# Designing a nanobody against bacilliredoxin SAR1441

A surface that mixes greasy and charged groups poses an awkward chemical problem: covering the nonpolar parts is rewarding, but stripping water from the neighboring charges is costly. Bacilliredoxin SAR1441 from Staphylococcus aureus presents such a site, with a hydrophobic strand and a short loop beside an acidic helix.

Target sequence: MNAYDAYMKEIAQQMRGELTQNGFTSLETSEEVSEYMNQVNADDTTFVVINSTCGCAAGLARPAAVAVATQNEHRPTNTVTVFAGQDKEATATMREFIQQVPSSPSYALFKGRDLVYFMPREFIEGRDINDIAMDLKDAFDENCK

Starting nanobody: EVQLVESGGGLVQPGGSLRLSCAASGFTSSSNVFSWVRQAPGKGLEWIGRILYNGTTNYNPSLESLVTISRDNSKNTLYLQMNSLRAEDTATYYCARERPARVDPLRRLDYWGQGTTVTVSS

Modelled complex:
């Protein structure tokens, strides 16, 4: 492993920690994604963060997700994340469940196997974090009762 | 109170151009997404496209070459430019506020204007 790869892995572990320290399950292989998503009950809601090393993930996507997932009255049954670019096979497998144009960072919300909410990067990048959080809150309040 | 007010409709000859405006007011969010929708006489609603708070647009593929959506955030106004108009473009045109990041199109449009009528006739 070269020095660049070791450096990128260390940075990625810190970025994973921002979510996993706040109750998110990190799905890092295709098998982990498949097993997790195939086990959810039809009434369960699953909030998925597509993590990324980019600045808008660091400054907006992860903080907004953590704030809403930990503070909102109505919360999803499950909170999970896959890391685009770092865990390529896991991310590709999660995108097969999402079936939207690939986007990172992004959010997805499932009810059972049904996608009920998707926020791509264009609704995150350059946006006021409070508006992102309010949109996530509305999605949770609507779908996670 | 939330208001969306369309203007700029009227009679235009085939091949002509028209720019519609929509004045938005009363929204509490600073980052609104707006759509243009039209309804031809006796037909259902047809989604034209949308514009995000940062100027990014998405269009109905069947209309993409005929229309351009823009916005002026300092005036809280969005625009629909239509070119090479045809008789089939005769419709009432609405602007509507889209709740961003929804997958269900029917739940995405929560506030609607009253509409402005465009008639394309020789």
């Amino acid at each position: 492993m070269n020095a660049y790869d070791a450096y990128m892995k260390e940075i990625a572990q810190q970025m994973r920690g921002e979510l996993t320290q706040n109750g998110f399950t990190s799905l890092e292989t295709s098998e982990e994604v498949s097993e997790y998503m195939n086990q959810v009950n039809a009434d369960d809601t699953t909030f998925v963060v597509i993590n990324s090393t980019c600045g808008c993930a660091a400054g907006l996507a992860r903080p907004a997700a953590v704030a809403v997932a930990t503070q909102n009255e109505h919360r999803p049954t499950n909170t999970v994340t896959v890391f685009a670019g770092q865990d390529k096979e896991a991310t590709a497998t999660m995108r097969e469940f999402i079936q939207q144009v690939p986007s990172s960072p992004s959010y997805a919300l499932f009810k059972g196997r049904d996608l009920v909410y998707f926020m791509p990067r264009e609704f995150i990048e350059g946006r006021d974090i409070n508006d992102i959080a309010m949109d996530l809150k509305d999605a949770f309040d609507e779908n996670c009762k | 109170e939330v208001q969306l007010v369309e203007s700029g409709g009227g009679l235009v000859q085939p091949g002509g151009s028209l720019r519609l405006s929509c004045a938005a007011s009363g929204f509490t969010s600073s980052s609104n997404v707006f759509s243009w929708v039209r309804q031809a006489p006796g037909k259902g609603l047809e989604w034209i496209g949308r514009i995000l708070y940062n100027g990014t647009t998405n269009y109905n593929p069947s209309l993409e070459s005929l229309v351009t959506i823009s916005r002026d955030n300092s005036k809280n106004t969005l625009y629909l430019q239509m070119n090479s108009l045809r008789a089939e473009d005769t419709a009432t045109y609405y602007c509507a506020r889209e709740r961003p990041a929804r997958v269900d199109p029917l739940r995405r449009l929560d506030y609607w204007g009253q509409g402005t009528t465009v008639t394309v006739s020789s």

All structures here are computed, as is every verdict on whether a change helps, harms or preserves binding; nothing is measured. Residues are numbered sequentially along each chain, without an antibody scheme. Each trial alters the parent, meaning the best design so far. The first parent is the starting nanobody, which cannot be placed on the target with confidence.

## Trial 1: Leu52→Phe and Arg102→Tyr

These changes put aromatic rings into the binder's CDR2 and CDR3 loops, respectively. Neither old residue has contacts that can be assigned. Predicted affinity falls, and the parent stays. The variant's placement is also uncertain, so no contact explains the loss.

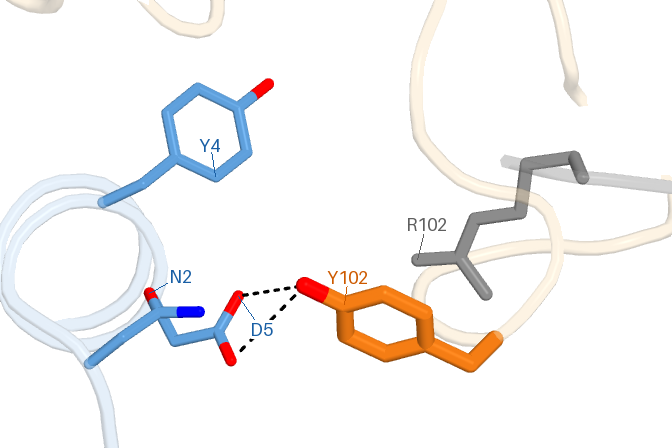
Arg102→Tyr with target Asn2, Tyr4 and Asp5, the parent overlaid on the new pose; close-ups show old side chains in gray, new ones in orange and target residues in blue. These views use one predicted model apiece and draw its polar contacts as dashes; the text goes by what most predictions agree on, which may be fewer bonds.

## Trial 2: Arg102→Gly and Arg107→Ser

Two CDR3 arginines, with no established target partners, give way to small neutral residues. The result is expected to be a weaker binder and is set aside. Without a dependable pose, the effects of lost charge and added flexibility cannot be told apart.

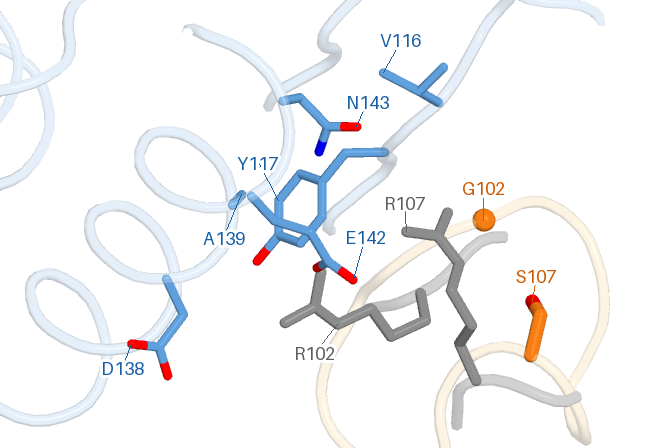
Arg102→Gly and Arg107→Ser, shown with target Tyr117, Asp138, Glu142 and Asn143.

## Trial 3: Pro100→Ala and Ala101→Ser

CDR3 loses a backbone-restraining proline and gains a hydroxyl next door, at positions whose contacts are unknown. The pair is computed to be unfavorable and is dropped. No reliable complex emerges to show why.

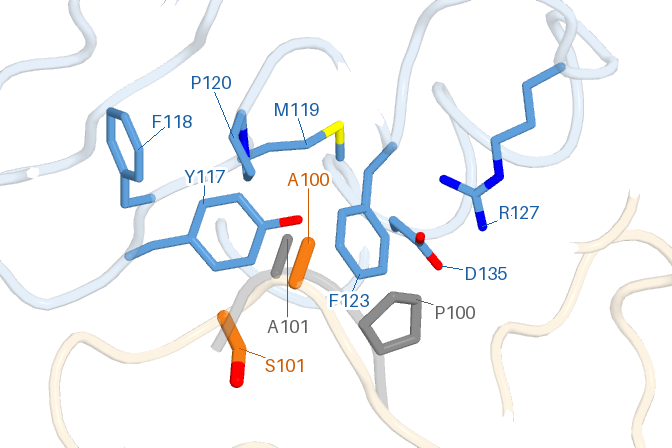
Pro100→Ala and Ala101→Ser, shown with target Tyr117, Phe118, Met119 and Phe123.

## Trial 4: Leu52→Ile, Arg99→His and Pro100→Trp

A β-branched side chain enters CDR2 and two aromatic ones enter CDR3, again replacing residues with no defined partners. The modelled interaction gets weaker, so none is kept. The binding geometry remains unresolved, and no single change can be blamed.

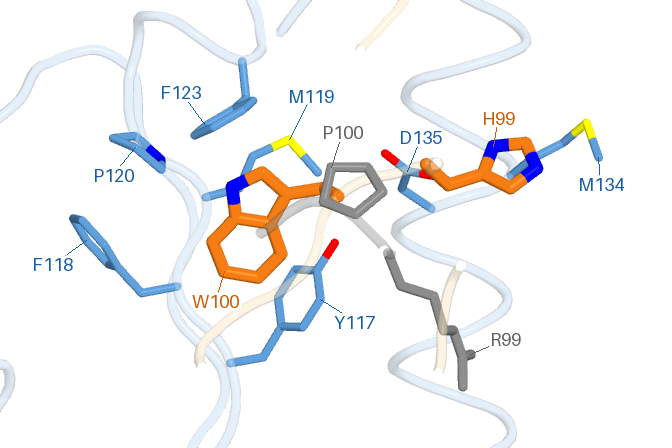
Pro100→Trp and Arg99→His, shown with target Tyr117, Met119, Phe123 and Asp135.

## Trial 5: Ala101→Ser and Arg107→Leu

One CDR3 position becomes more polar and another becomes hydrophobic; what either touches in the parent is unclear. Predicted affinity holds roughly level, and the parent is retained. The variant likewise has no trustworthy position on the target.

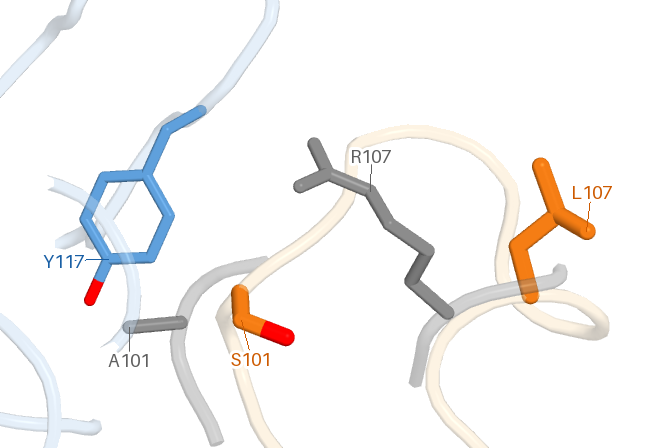
Ala101→Ser and Arg107→Leu with target Tyr117, the parent overlaid on the new pose.

## Trial 6: Arg102→Pro

Proline removes a charge and restricts the CDR3 backbone where binder Arg102 has no assignable contacts. The change is computed to be about neutral and is not adopted. The pose is still in doubt, but the arginine seems to contribute little in this parent.

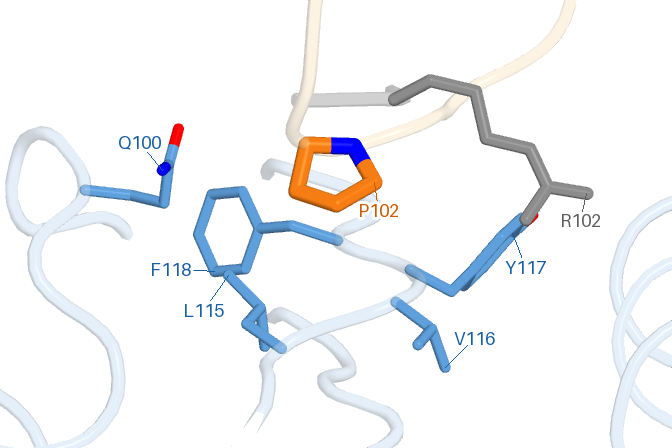
Arg102→Pro with target Leu115, Val116, Tyr117 and Phe118, the parent overlaid on the new pose.

## Trial 7: Ser31→Asn and Leu52→Phe

An amide in CDR1 accompanies a phenyl ring in CDR2, with the old residues' contacts undetermined. The modelled interaction is essentially unchanged, and the parent stands. With no settled pose, it is unclear why Phe52 fares differently here than alongside Tyr102 in trial 1.

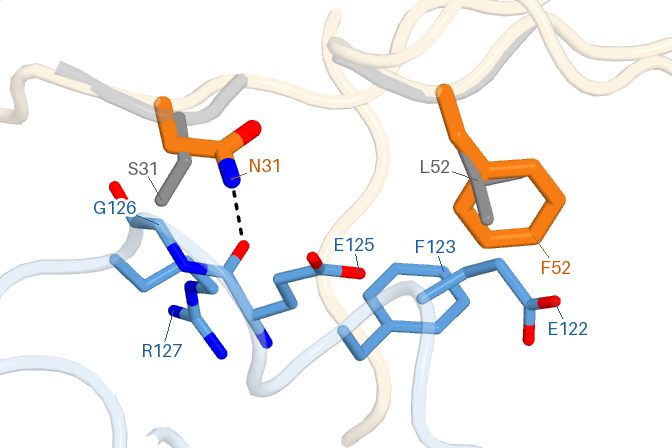
Ser31→Asn and Leu52→Phe with target Glu122, Phe123 and Arg127, the parent overlaid on the new pose.

## Trial 8: Leu52→Tyr and Arg107→Asn

CDR2 receives a phenol ring, while CDR3 trades a long cation for a short amide. Neither old residue has a known partner. Predicted affinity rises sharply, and this design becomes the parent.

The nanobody now takes a credible pose. Its Tyr52 rests against target Glu122 and Phe123, whereas its Asn107 makes no consistent target contact. Aromatic packing may help seat CDR2, but the changes arrive together and phenylalanine at 52 brings no gain in the earlier pairings, so neither change can take sole credit.

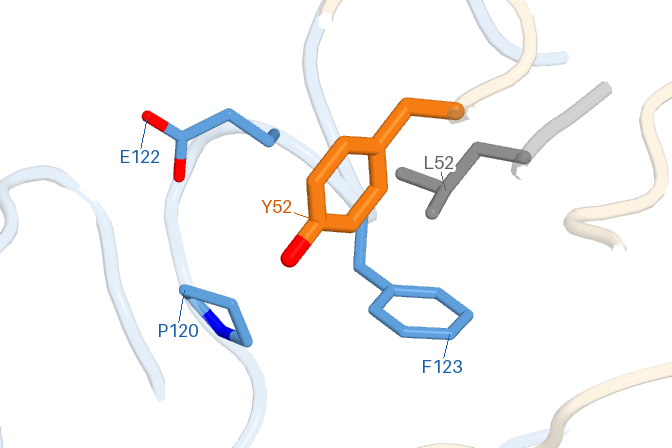
Leu52→Tyr, shown with target Pro120, Glu122 and Phe123.

## Trial 9: Pro100→Ile, Ala101→Gly and Arg102→Trp

In the parent's CDR3, Pro100 lies against target Tyr117, Met119, Phe123 and Asp135, and Ala101 grazes target Tyr117 and Phe118. Binder Arg102 contacts target Leu115 and Val116 and hydrogen bonds to the Leu115 backbone. With all three replaced, the design is expected to be a stronger binder and is carried forward.

The pose shifts. Binder Ile100 nestles against target Met119 and Phe123, its backbone hydrogen bonding to Tyr117. Binder Gly101 and Val103 form backbone-to-backbone hydrogen bonds with target Phe118 and Val116, respectively. The new Trp102 spans target Tyr117 on the strand and Asp138, Ala139, Glu142 and Asn143 on the helix.

Elsewhere, binder Ser29 gains a hydrogen bond to target Asp131, and binder Tyr53 meets target Phe123 as binder Val33 leaves it. Binder Ser31 loses its backbone hydrogen bond to target Arg127 and its bond to the backbone of target Asp128. The gain plausibly comes from CDR3 pairing with the strand while burying nonpolar surface, though no individual change is isolated.

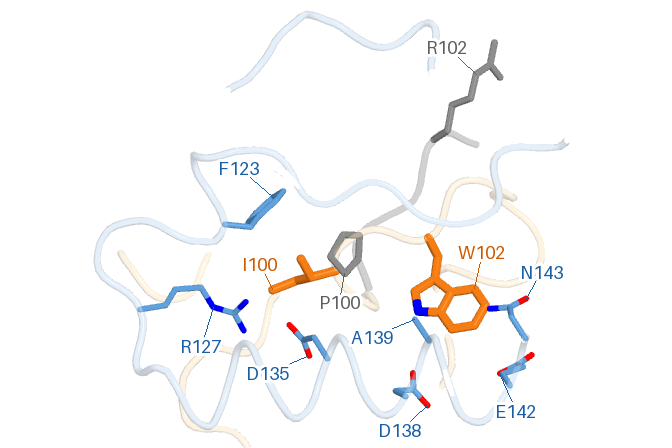
Arg102→Trp and Pro100→Ile with target Phe123, Asp138, Ala139, Glu142 and Asn143, the parent overlaid on the new pose.

## Trial 10: Ile100→Arg

Arginine replaces the binder isoleucine that contacts target Met119 and Phe123 and hydrogen bonds through its backbone to Tyr117. The modelled interaction gets much weaker, and Ile100 stays. The nanobody can no longer be placed reliably. A likely reason is that a long, charged side chain is costly to bury against methionine and phenylalanine.

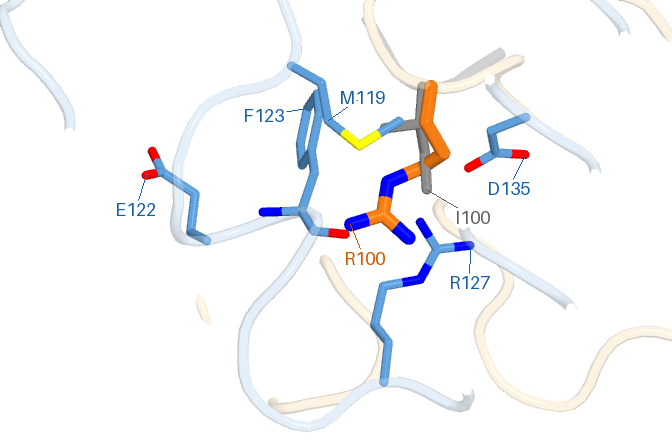
Ile100→Arg, shown with target Met119, Glu122, Phe123, Arg127 and Asp135.

## Trial 11: Asn107→Asp

Binder Asn107, which only brushes target Glu142, becomes an acid of similar size. Predicted affinity hardly moves, and the parent is kept. Asp107 sits near the like charge of Glu142, and binder Tyr53 loses its packing against target Phe123. The contacts do not explain this tolerance, though water may screen the charges at the interface's edge.

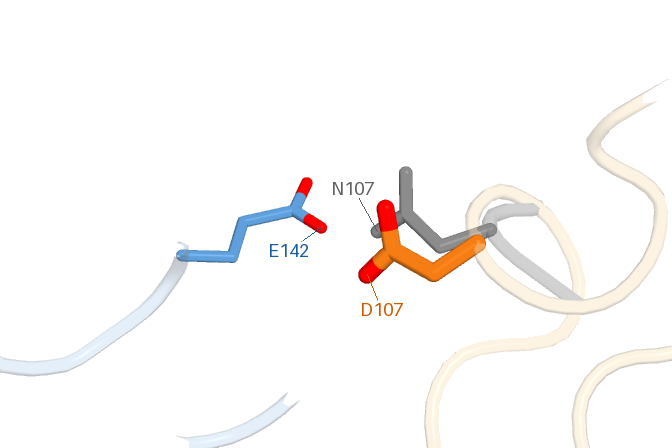
Asn107→Asp, shown with target Glu142.

## Trial 12: Asn107→Arg

The same asparagine, in glancing contact with target Glu142, reverts to the starting residue. The change is computed to be slightly favorable and enters the parent. Binder Arg107 forms a salt bridge with target Glu142 and a hydrogen bond to Asn143. Its reach and charge probably suit this end of the helix, while the small gain and the tolerance of aspartate suggest a peripheral role.

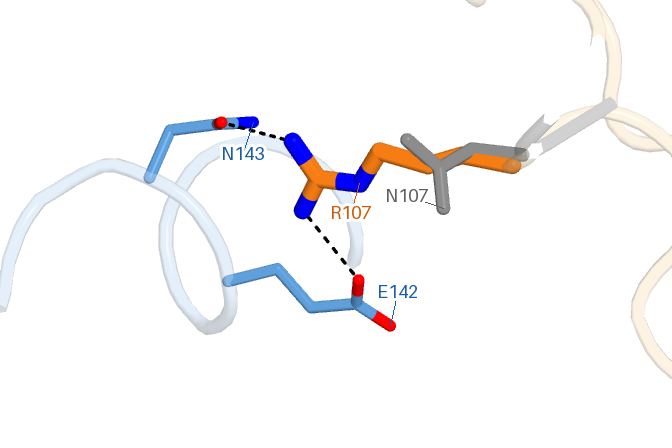
Asn107→Arg, shown with target Glu142 and Asn143.

## Trial 13: Tyr52→Phe

This change removes the hydroxyl from binder Tyr52, which leans on target Phe123. The variant is expected to bind about as well, and tyrosine is retained. Phe52 makes the same contact, suggesting that the ring suffices in this parent, even though phenylalanine yields no reliable pose in trials 1 and 7.

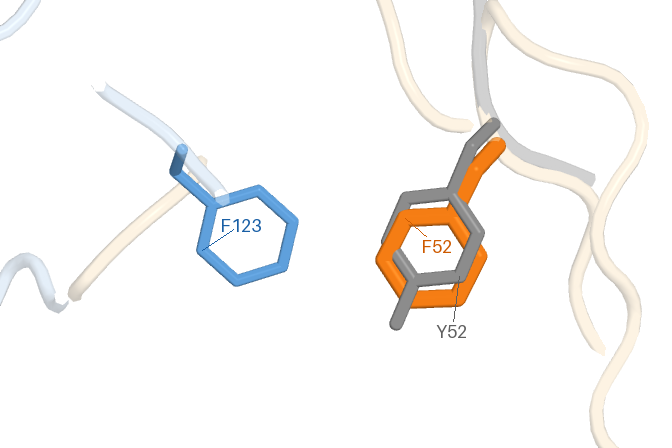
Tyr52→Phe, shown with target Phe123.

## Trial 14: Ser31→Ile, Trp102→Ile and Arg107→His

Binder Ser31 hydrogen bonds to target Arg127 and Asp131. Binder Trp102 covers target Tyr117 and the adjacent helix, where binder Arg107 engages Glu142 and Asn143. Predicted affinity falls steeply when all three are replaced, and the variant is discarded.

No dependable pose remains from which to read new contacts. Losing the serine hydroxyl, the broad indole or the arginine's charge could each matter, and this trial cannot separate them.

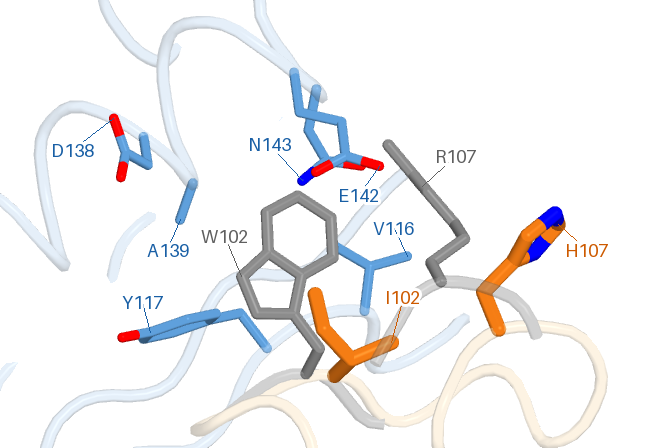
Trp102→Ile and Arg107→His, shown with target Tyr117, Asp138, Ala139, Glu142 and Asn143.

## Trial 15: Ser29→Lys and Asn54→Ser

Ser29 in CDR1 hydrogen bonds to target Asp131, while Asn54 in CDR2 has no lasting target contact. Together the changes are computed to be unfavorable, and the parent stands.

Binder Lys29 lies against target Met134, and binder Ser54 touches target Asp128 and hydrogen bonds to Asp131. Binder Ser30 exchanges its hydrogen bonds to Asp131 for packing against target Met134 and Lys137. Binder Ser31 loses its bond to target Arg127, and binder Arg50 gains contact with target Phe123. The new contacts apparently fail to repay the disruption of CDR1's hydrogen bonds, although either change could be responsible.

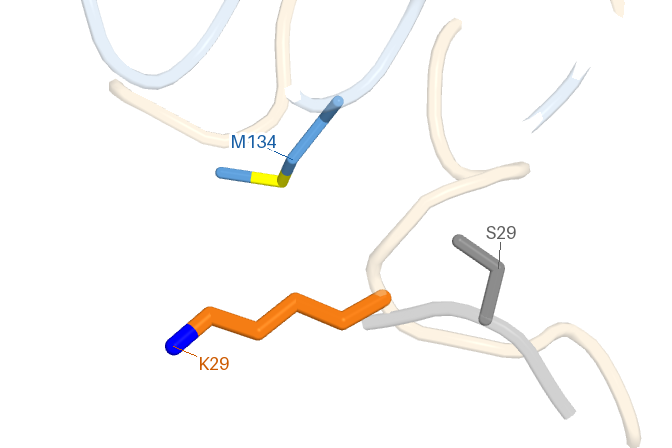
Ser29→Lys with target Met134, the parent overlaid on the new pose.

## The best design

The best design comes from trial 12 and carries Leu52→Tyr, Pro100→Ile, Ala101→Gly and Arg102→Trp, with position 107 back at arginine. It is expected to be a far stronger binder than the start, and its interface is predicted with moderate confidence.

Final sequence: EVQLVESGGGLVQPGGSLRLSCAASGFTSSSNVFSWVRQAPGKGLEWIGRIYYNGTTNYNPSLESLVTISRDNSKNTLYLQMNSLRAEDTATYYCARERIGWVDPLRRLDYWGQGTTVTVSS

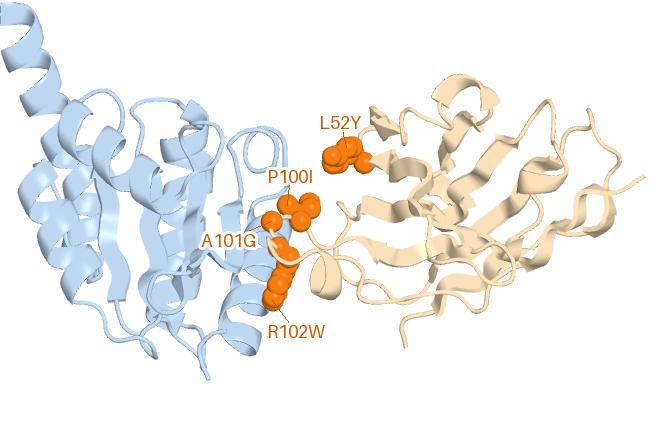
The whole final complex, with the target pale blue, the binder pale orange and side chains that differ from the start as orange spheres.

## What this target wants from a binder

The predictions favor a CDR3 that pairs with the target's strand through the backbones of Gly101 and Val103. They favor a nonpolar side chain such as isoleucine at binder position 100, against target Met119 and Phe123, and a broad aromatic such as tryptophan at 102, between target Tyr117 and the helix. The evidence for Gly101 and Trp102 comes only from combined changes.

Around this core, the models accept tyrosine or phenylalanine at binder position 52, which joins Tyr53 against target Phe123. The acidic helix is met by polar groups: small hydrogen-bonding serines at binder positions 29 to 31 for target Asp131, binder Arg99 for target Asp138 and Glu142, and binder Arg107 for a slight further predicted gain.

The predictions argue most directly against arginine at position 100. With less certainty about individual positions, they also disfavor combinations that put bulky residues in place of the CDR1 serines or take away the indole at 102.